Interviewer: The target is the TRAM domain of RimO, the ribosomal protein uS12 methylthiotransferase of Polynucleobacter necessarius subsp. necessarius: AKKIGKRLQVIIDRVDDHGGIGRTIGDAPEIDGLVRVLPANKPSKRYRAGEIIRVTVISSQGHDLIAET

The starting design is a 92-residue minibinder: SKKRRKRLIKKYKKIIKALKKTIKELEKQVKSPDPKKVRRLQRKMAKLAPGDNHIQVANNAPPDSEDDVQRIIPIYKVTLGMYEERLRKAQQ

Folding the sequences together gives this model.
């Protein structure tokens, strides 16, 4: 519930057809699962493994988070 | 338990099939949305996956414009990936 709207730094572990999949960096101990990051709005931007991005959480269920840049 | 696992597999397959169909229909609606059709698709998904917060978030926006439909589609696509992974784990 309190995770929605949170700004996070996420390191991308892998990329698939639905965007990026990563995990938080630093001091977010309540976030202990994977963060699925929606595709970037810019058509040329693709995430890369190892990239660190800032995202906003848009939905949360259990350990599953969806976020966007 | 075996019974719970079989029920989960059946549930996930049904949700996956519906998500794939719904995404396809939403992609047709991007340019000129029919709000009644989009709302029908949203309701169908909510009934098949009751209590799924990701689907609820996708369905909170009114489906009146190209921008609204364009926001719904990526959330449904990520949610589809989540159910596909759950299905793979349940079938191992």
């Amino acid at each position: 519930a309190k995770k929605i709207g949170k700004r996070l730094q996420v390191i991308i572990d892998r990329v698939d057809d639905h965007g990026g999949i990563g995990r938080t960096i630093g001091d977010a101990p309540e976030i202990d699962g994977l963060v699925r990051v929606l595709p970037a709005n810019k058509p040329s931007k693709r995430y890369r493994a190892g990239e660190i991005i800032r995202v906003t959480v848009i939905s949360s269920q259990g350990h599953d988070l969806i976020a966007e840049t | 338990s075996k019974k719970r696992r079989k029920r989960l597999i059946k549930k996930y397959k049904k949700i996956i099939k519906a998500l794939k169909k719904t995404i396809k229909e939403l992609e047709k609606q991007v340019k000129s949305p029919d709000p009644k059709k989009v709302r029908r698709l949203q309701r169908k998904m909510a009934k098949l996956a009751p209590g799924d917060n990701h689907i609820q978030v996708a369905n909170n926006a009114p489906p009146d414009s190209e921008d609204d439909v364009q926001r719904i589609i990526p959330i449904y696509k990520v949610t589809l990936g989540m159910y596909e992974e759950r299905l793979r784990k349940a079938q191992q």

Where do they meet?

Designer: Mostly on the target's strands, around R36, I58 to Q61 and D64 to E68, with H18 and L38 in loops. The binder's third helix lies against target S59 to Q61. Its fourth covers target L38 and I66, and its R71 and R86 form salt bridges with target E68 and D64. All structures and binding effects here are model predictions, not experimental findings.

Interviewer: Each step is compared with the parent, the best design so far. What does I75L do?

Designer: Predicted binding is about the same, so the parent stays. In the fourth helix, leucine covers target L38 and I58 as isoleucine does, suggesting that either shape suits this hydrophobic patch. A backbone hydrogen bond appears between binder K77 and target H18, without evident benefit.

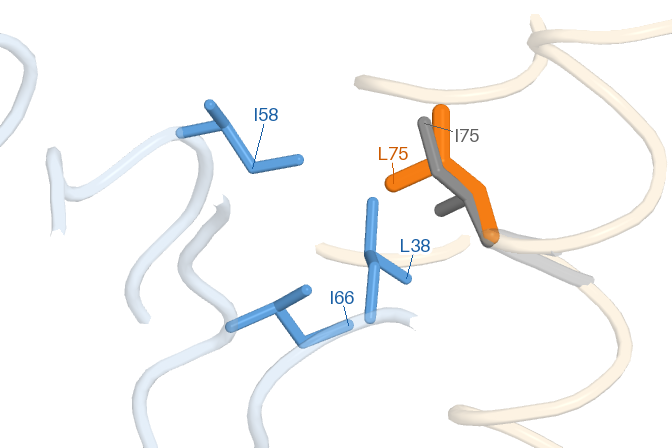
I75L beside target L38, I58 and I66, with the old side chain gray, the new one orange and target residues blue. Here and below, any dashes link polar atoms that lie close in one sampled model; the text counts only contacts that most of the models share.

Interviewer: And K77R, in the same helix?

Designer: The calculation has no real preference, and lysine stays. It rests against target H18, whereas arginine keeps the positive charge but only grazes that residue. The close contact may therefore contribute little.

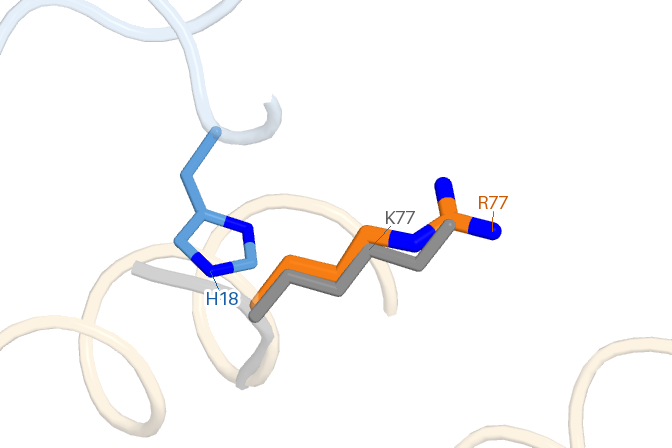
K77R with target H18.

Interviewer: What happens with I75V?

Designer: The modelled interface deteriorates, and the edit is dropped. The binder can no longer be placed reliably, so there are no new contacts to read. Valine is a carbon shorter than isoleucine or leucine and may not reach target L38 and I58 as well.

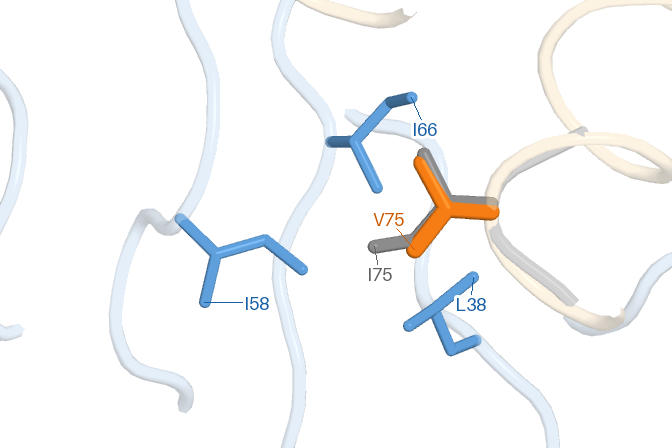
I75V near target L38, I58 and I66.

Interviewer: How about H54T, in the third helix?

Designer: It is predicted to weaken binding and is not kept. Histidine hydrogen-bonds to target S59 and nestles among S59 to Q61, L65 and I66. The variant's position is uncertain, but threonine is probably too small to replace a ring that both fills space and offers polar atoms.

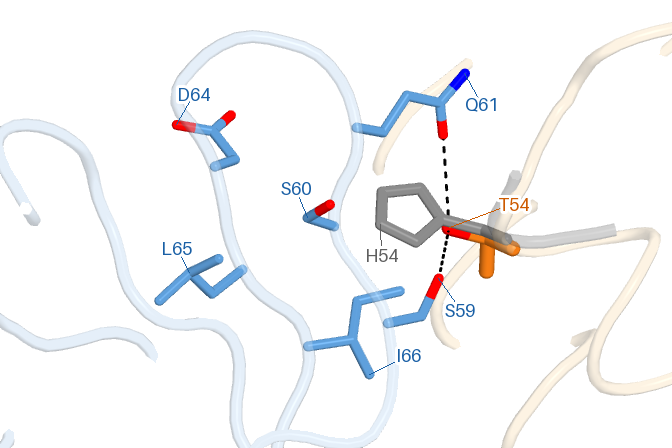
H54T among target S59, S60, Q61, D64, L65 and I66.

Interviewer: And V57E, a turn further along?

Designer: The modelled interface improves, and this becomes the parent. Valine meets only target S59, while glutamate also lies against I58. No salt bridge appears, so the gain may come from its longer reach, with the charged tip left in water.

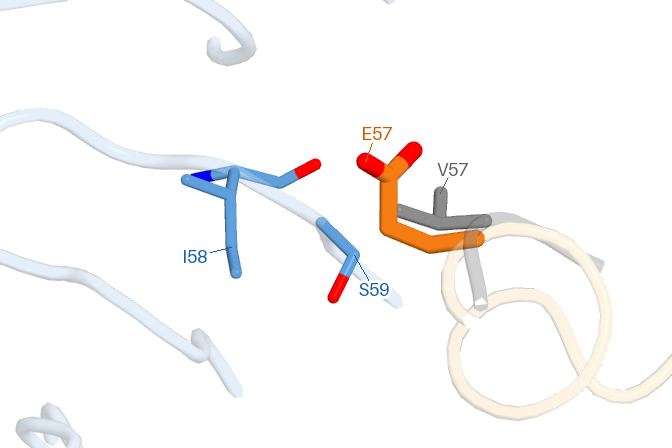
V57E next to target I58 and S59.

Interviewer: What does V78L do in the fourth helix?

Designer: Predicted binding is stronger, so it joins V57E in the parent. In the preceding design, valine touches target H18, R36 and I66. Leucine keeps these and adds V37 and L38, plausibly filling this largely hydrophobic spot more completely.

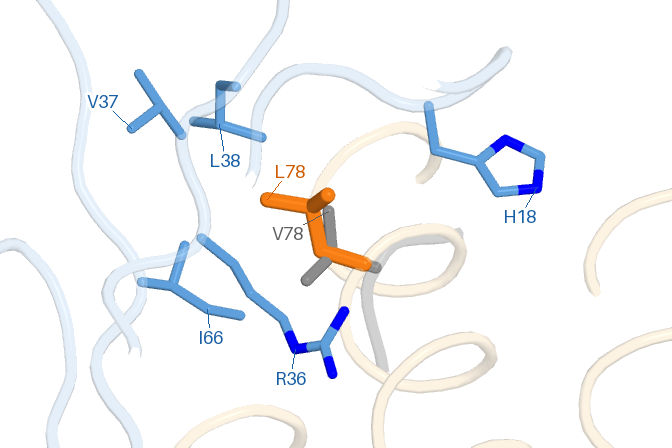
V78L with target H18, R36, V37, L38 and I66.

Interviewer: What about N53P, in the third helix?

Designer: The design is far less likely to bind, by the model, and asparagine stays. It hydrogen-bonds to the backbone of target S60, and to Q61 through both side chain and backbone. No dependable complex emerges with proline, which lacks the amide side chain and backbone NH and may also distort the helix.

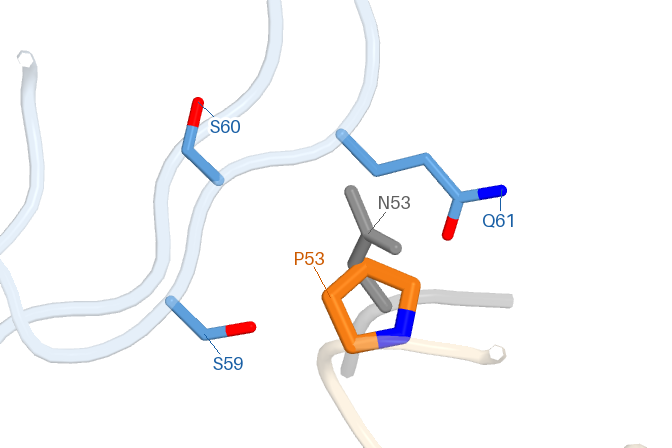
N53P beside target S59, S60 and Q61.

Interviewer: And H54W?

Designer: The calculation strongly disfavors it, so it is discarded. In this parent, histidine bonds to the backbone of target D64 as well as to S59. Tryptophan leaves the binding arrangement unresolved. Since smaller threonine also loses, I infer that the spot suits histidine's particular size and hydrogen bonding.

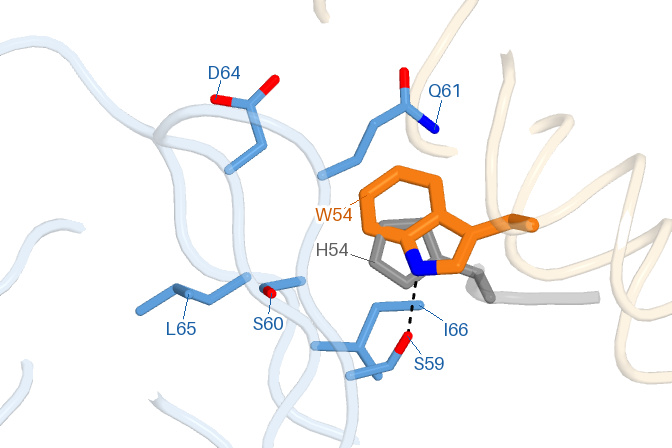
H54W among target S59, S60, Q61, D64, L65 and I66.

Interviewer: What comes of T79A, in the fourth helix?

Designer: Predicted binding is much weaker, and threonine is retained. It only brushes target I66, yet with alanine the model finds no convincing placement. That faint contact does not explain so large an effect.

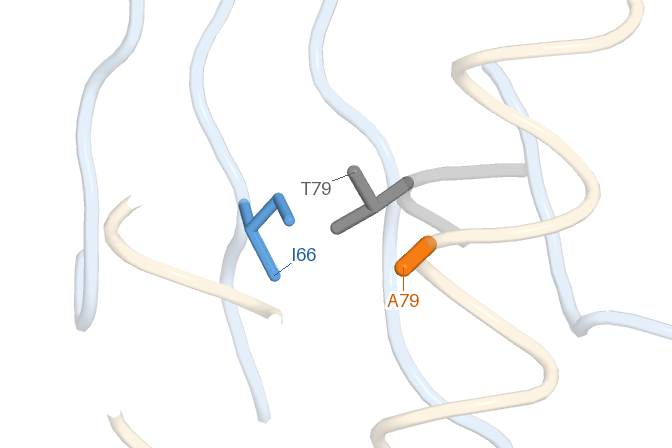
T79A near target I66.

Interviewer: How does L78I compare?

Designer: It is disfavored by the calculation, so leucine stays. Isoleucine keeps target R36, L38 and I66 but loses H18 and V37. Like valine, it branches right beside the backbone, so leucine's more distant branch may be what fits here.

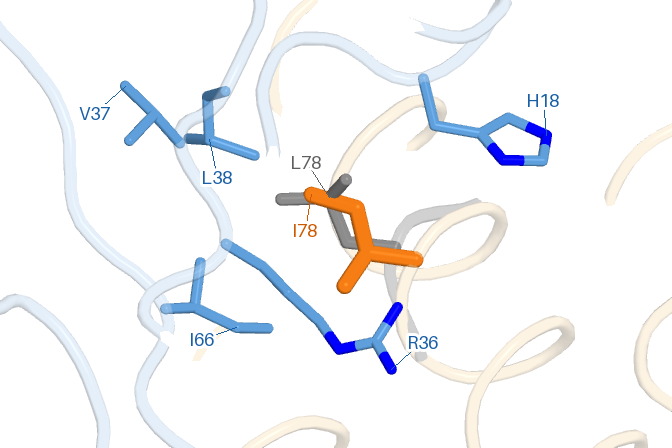
L78I with target H18, R36, V37, L38 and I66.

Interviewer: And K77M?

Designer: The modelled interface deteriorates sharply, and the edit is set aside. Lysine leans on target H18, while the methionine variant has no trustworthy bound structure. Methionine is similarly long but uncharged, though the contacts do not establish why it fares so poorly.

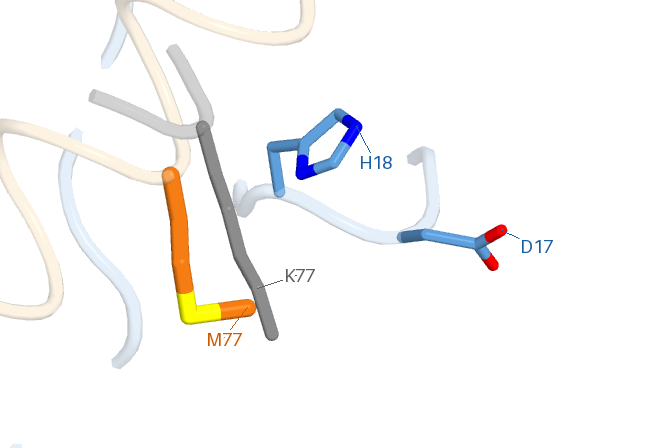
K77M near target D17 and H18.

Interviewer: What does R86G do, further down that helix?

Designer: It is predicted to weaken binding greatly, and the parent stands. The variant cannot be positioned with confidence. Glycine cannot make arginine's salt bridge with target D64 and tends to loosen helices, so either effect could contribute.

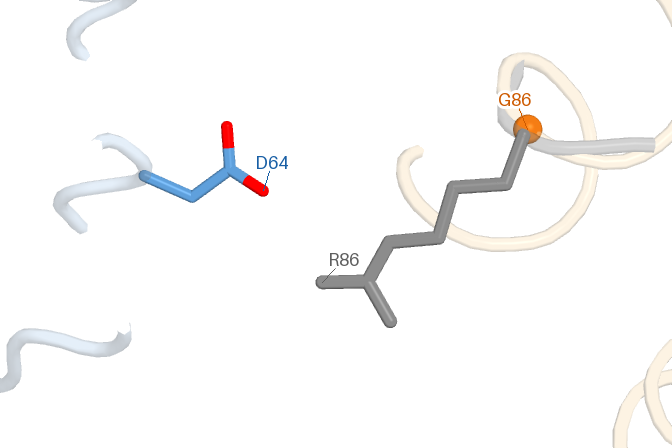
R86G near target D64, with the variant laid onto the earlier design's pose.

Interviewer: What about G51S, in the loop before the third helix?

Designer: By the model, this design is much less likely to bind, so glycine remains. Its backbone hydrogen-bonds to target Q61, and serine gives no reliable complex. Glycine may permit a backbone turn that is awkward for a residue with a side chain.

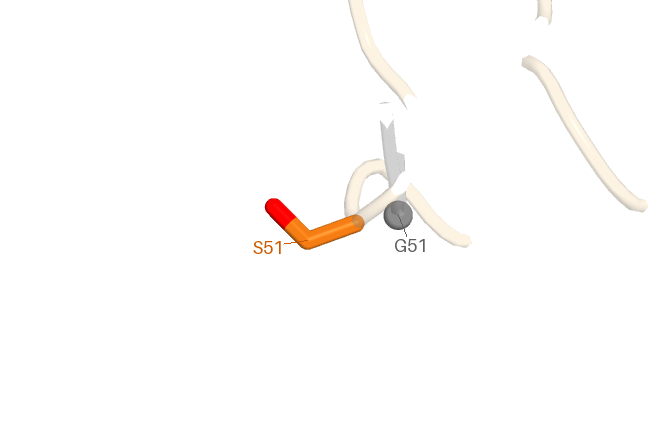
G51S, with no target residue close enough to be drawn.

Interviewer: And its neighbor, with D52G?

Designer: Predicted binding is far weaker, and the edit is dropped. Aspartate merely skims target Q61, which hardly accounts for the variant's lack of a settled position. It might steady the loop or the start of the helix, but that is conjecture.

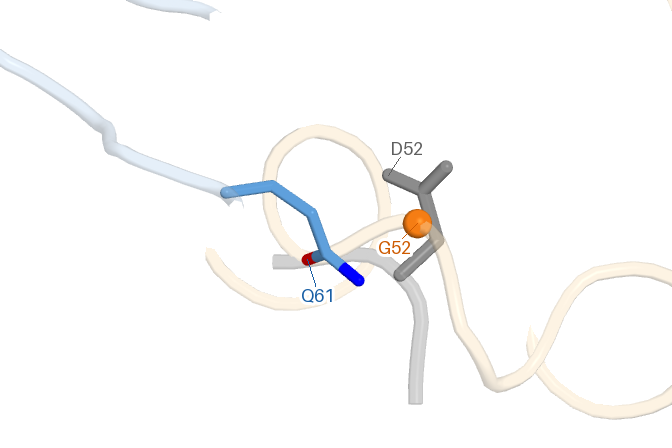
D52G near target Q61, with the variant laid onto the earlier design's pose.

Interviewer: How does N53D fare?

Designer: The modelled interface deteriorates, so asparagine is kept. Aspartate makes only glancing contact with target A1 and S59 to Q61. The hydrogen bonds from position 53 disappear, as does the one between binder G51 and target Q61. Aspartate matches asparagine's shape, but its side chain, like proline's, cannot donate a hydrogen bond, which probably matters here.

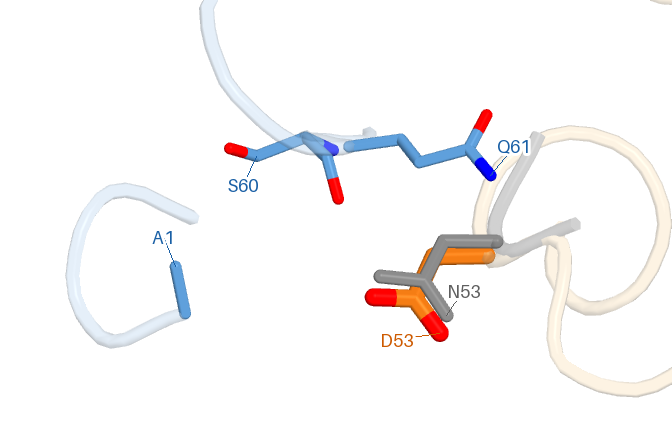
N53D with target A1, S60 and Q61.

Interviewer: What happens with K77G?

Designer: The modelled interface improves greatly, making this the new parent. Glycine has little contact with target H18, but binder P74 now settles against target H18, L38 and P39. Meanwhile, binder N53 loses its side-chain bond to target Q61, and binder H54 and I75 draw away from target Q61 and I58, respectively. Lysine, arginine and methionine are all long, so removing the side chain may let the helix sit closer to these loops.

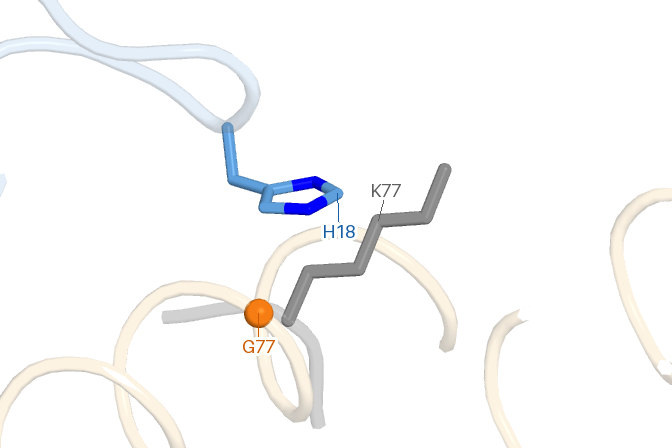
K77G with target H18.

Interviewer: And P74N, in the same helix?

Designer: It is predicted to strengthen binding and is carried forward. Of proline's partners, target H18, L38 and P39, asparagine keeps only P39, and binder L78 loses target V37. The contacts do not explain the gain, though restoring a backbone NH might help the helix.

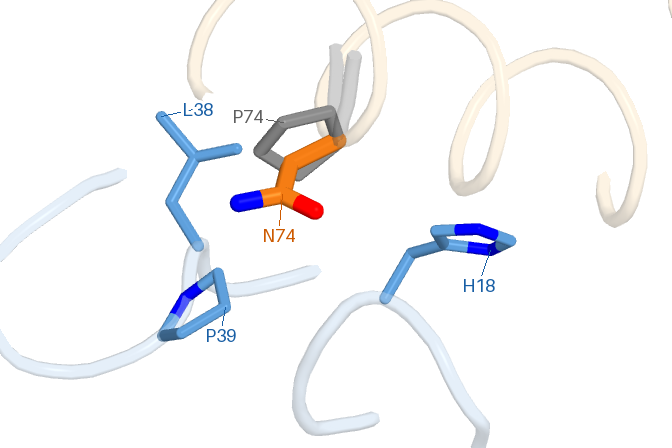
P74N beside target H18, L38 and P39.

Interviewer: Which design is best overall?

Designer: The one carrying V57E/P74N/K77G/V78L. Its modelled interface is confident, and it is far more likely to bind than the start, by the model. Its sequence is: SKKRRKRLIKKYKKIIKALKKTIKELEKQVKSPDPKKVRRLQRKMAKLAPGDNHIQEANNAPPDSEDDVQRIINIYGLTLGMYEERLRKAQQ

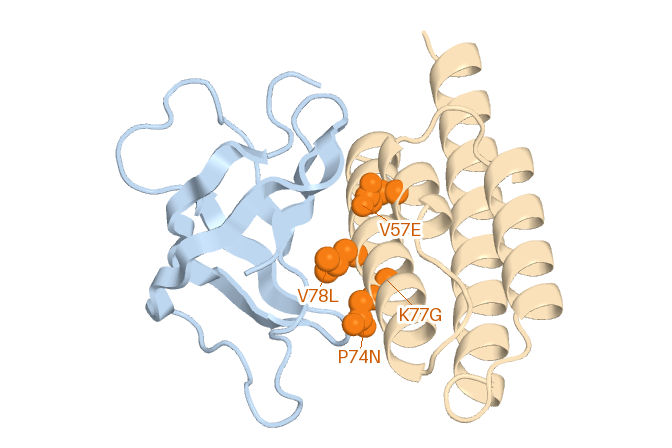
The final complex, target pale blue and binder pale orange, with side chains that differ from the start as orange spheres.

Interviewer: What does this target want from a binder?

Designer: Along target S59 to Q61, the predictions favor precise hydrogen bonding from binder G51's backbone, N53's amide and H54's ring, with E57 reaching target I58. Around target L38 and I66, they favor hydrophobic side chains with enough reach: leucine at binder position 78 and isoleucine or leucine at 75. Beside the target's loops, they favor glycine at 77 and, with it, asparagine at 74.

The best model also retains binder M82 against target R36, D64 and I66, and the salt bridges from binder R71 and R86 to target E68 and D64, although M82 and R71 are never varied. On the binder, the predictions argue against proline or aspartate at 53, threonine or tryptophan at 54, valine at 75, methionine at 77, valine or isoleucine at 78, and glycine at 86. They also favor leaving G51, D52 and T79 alone, however little their side chains touch the target.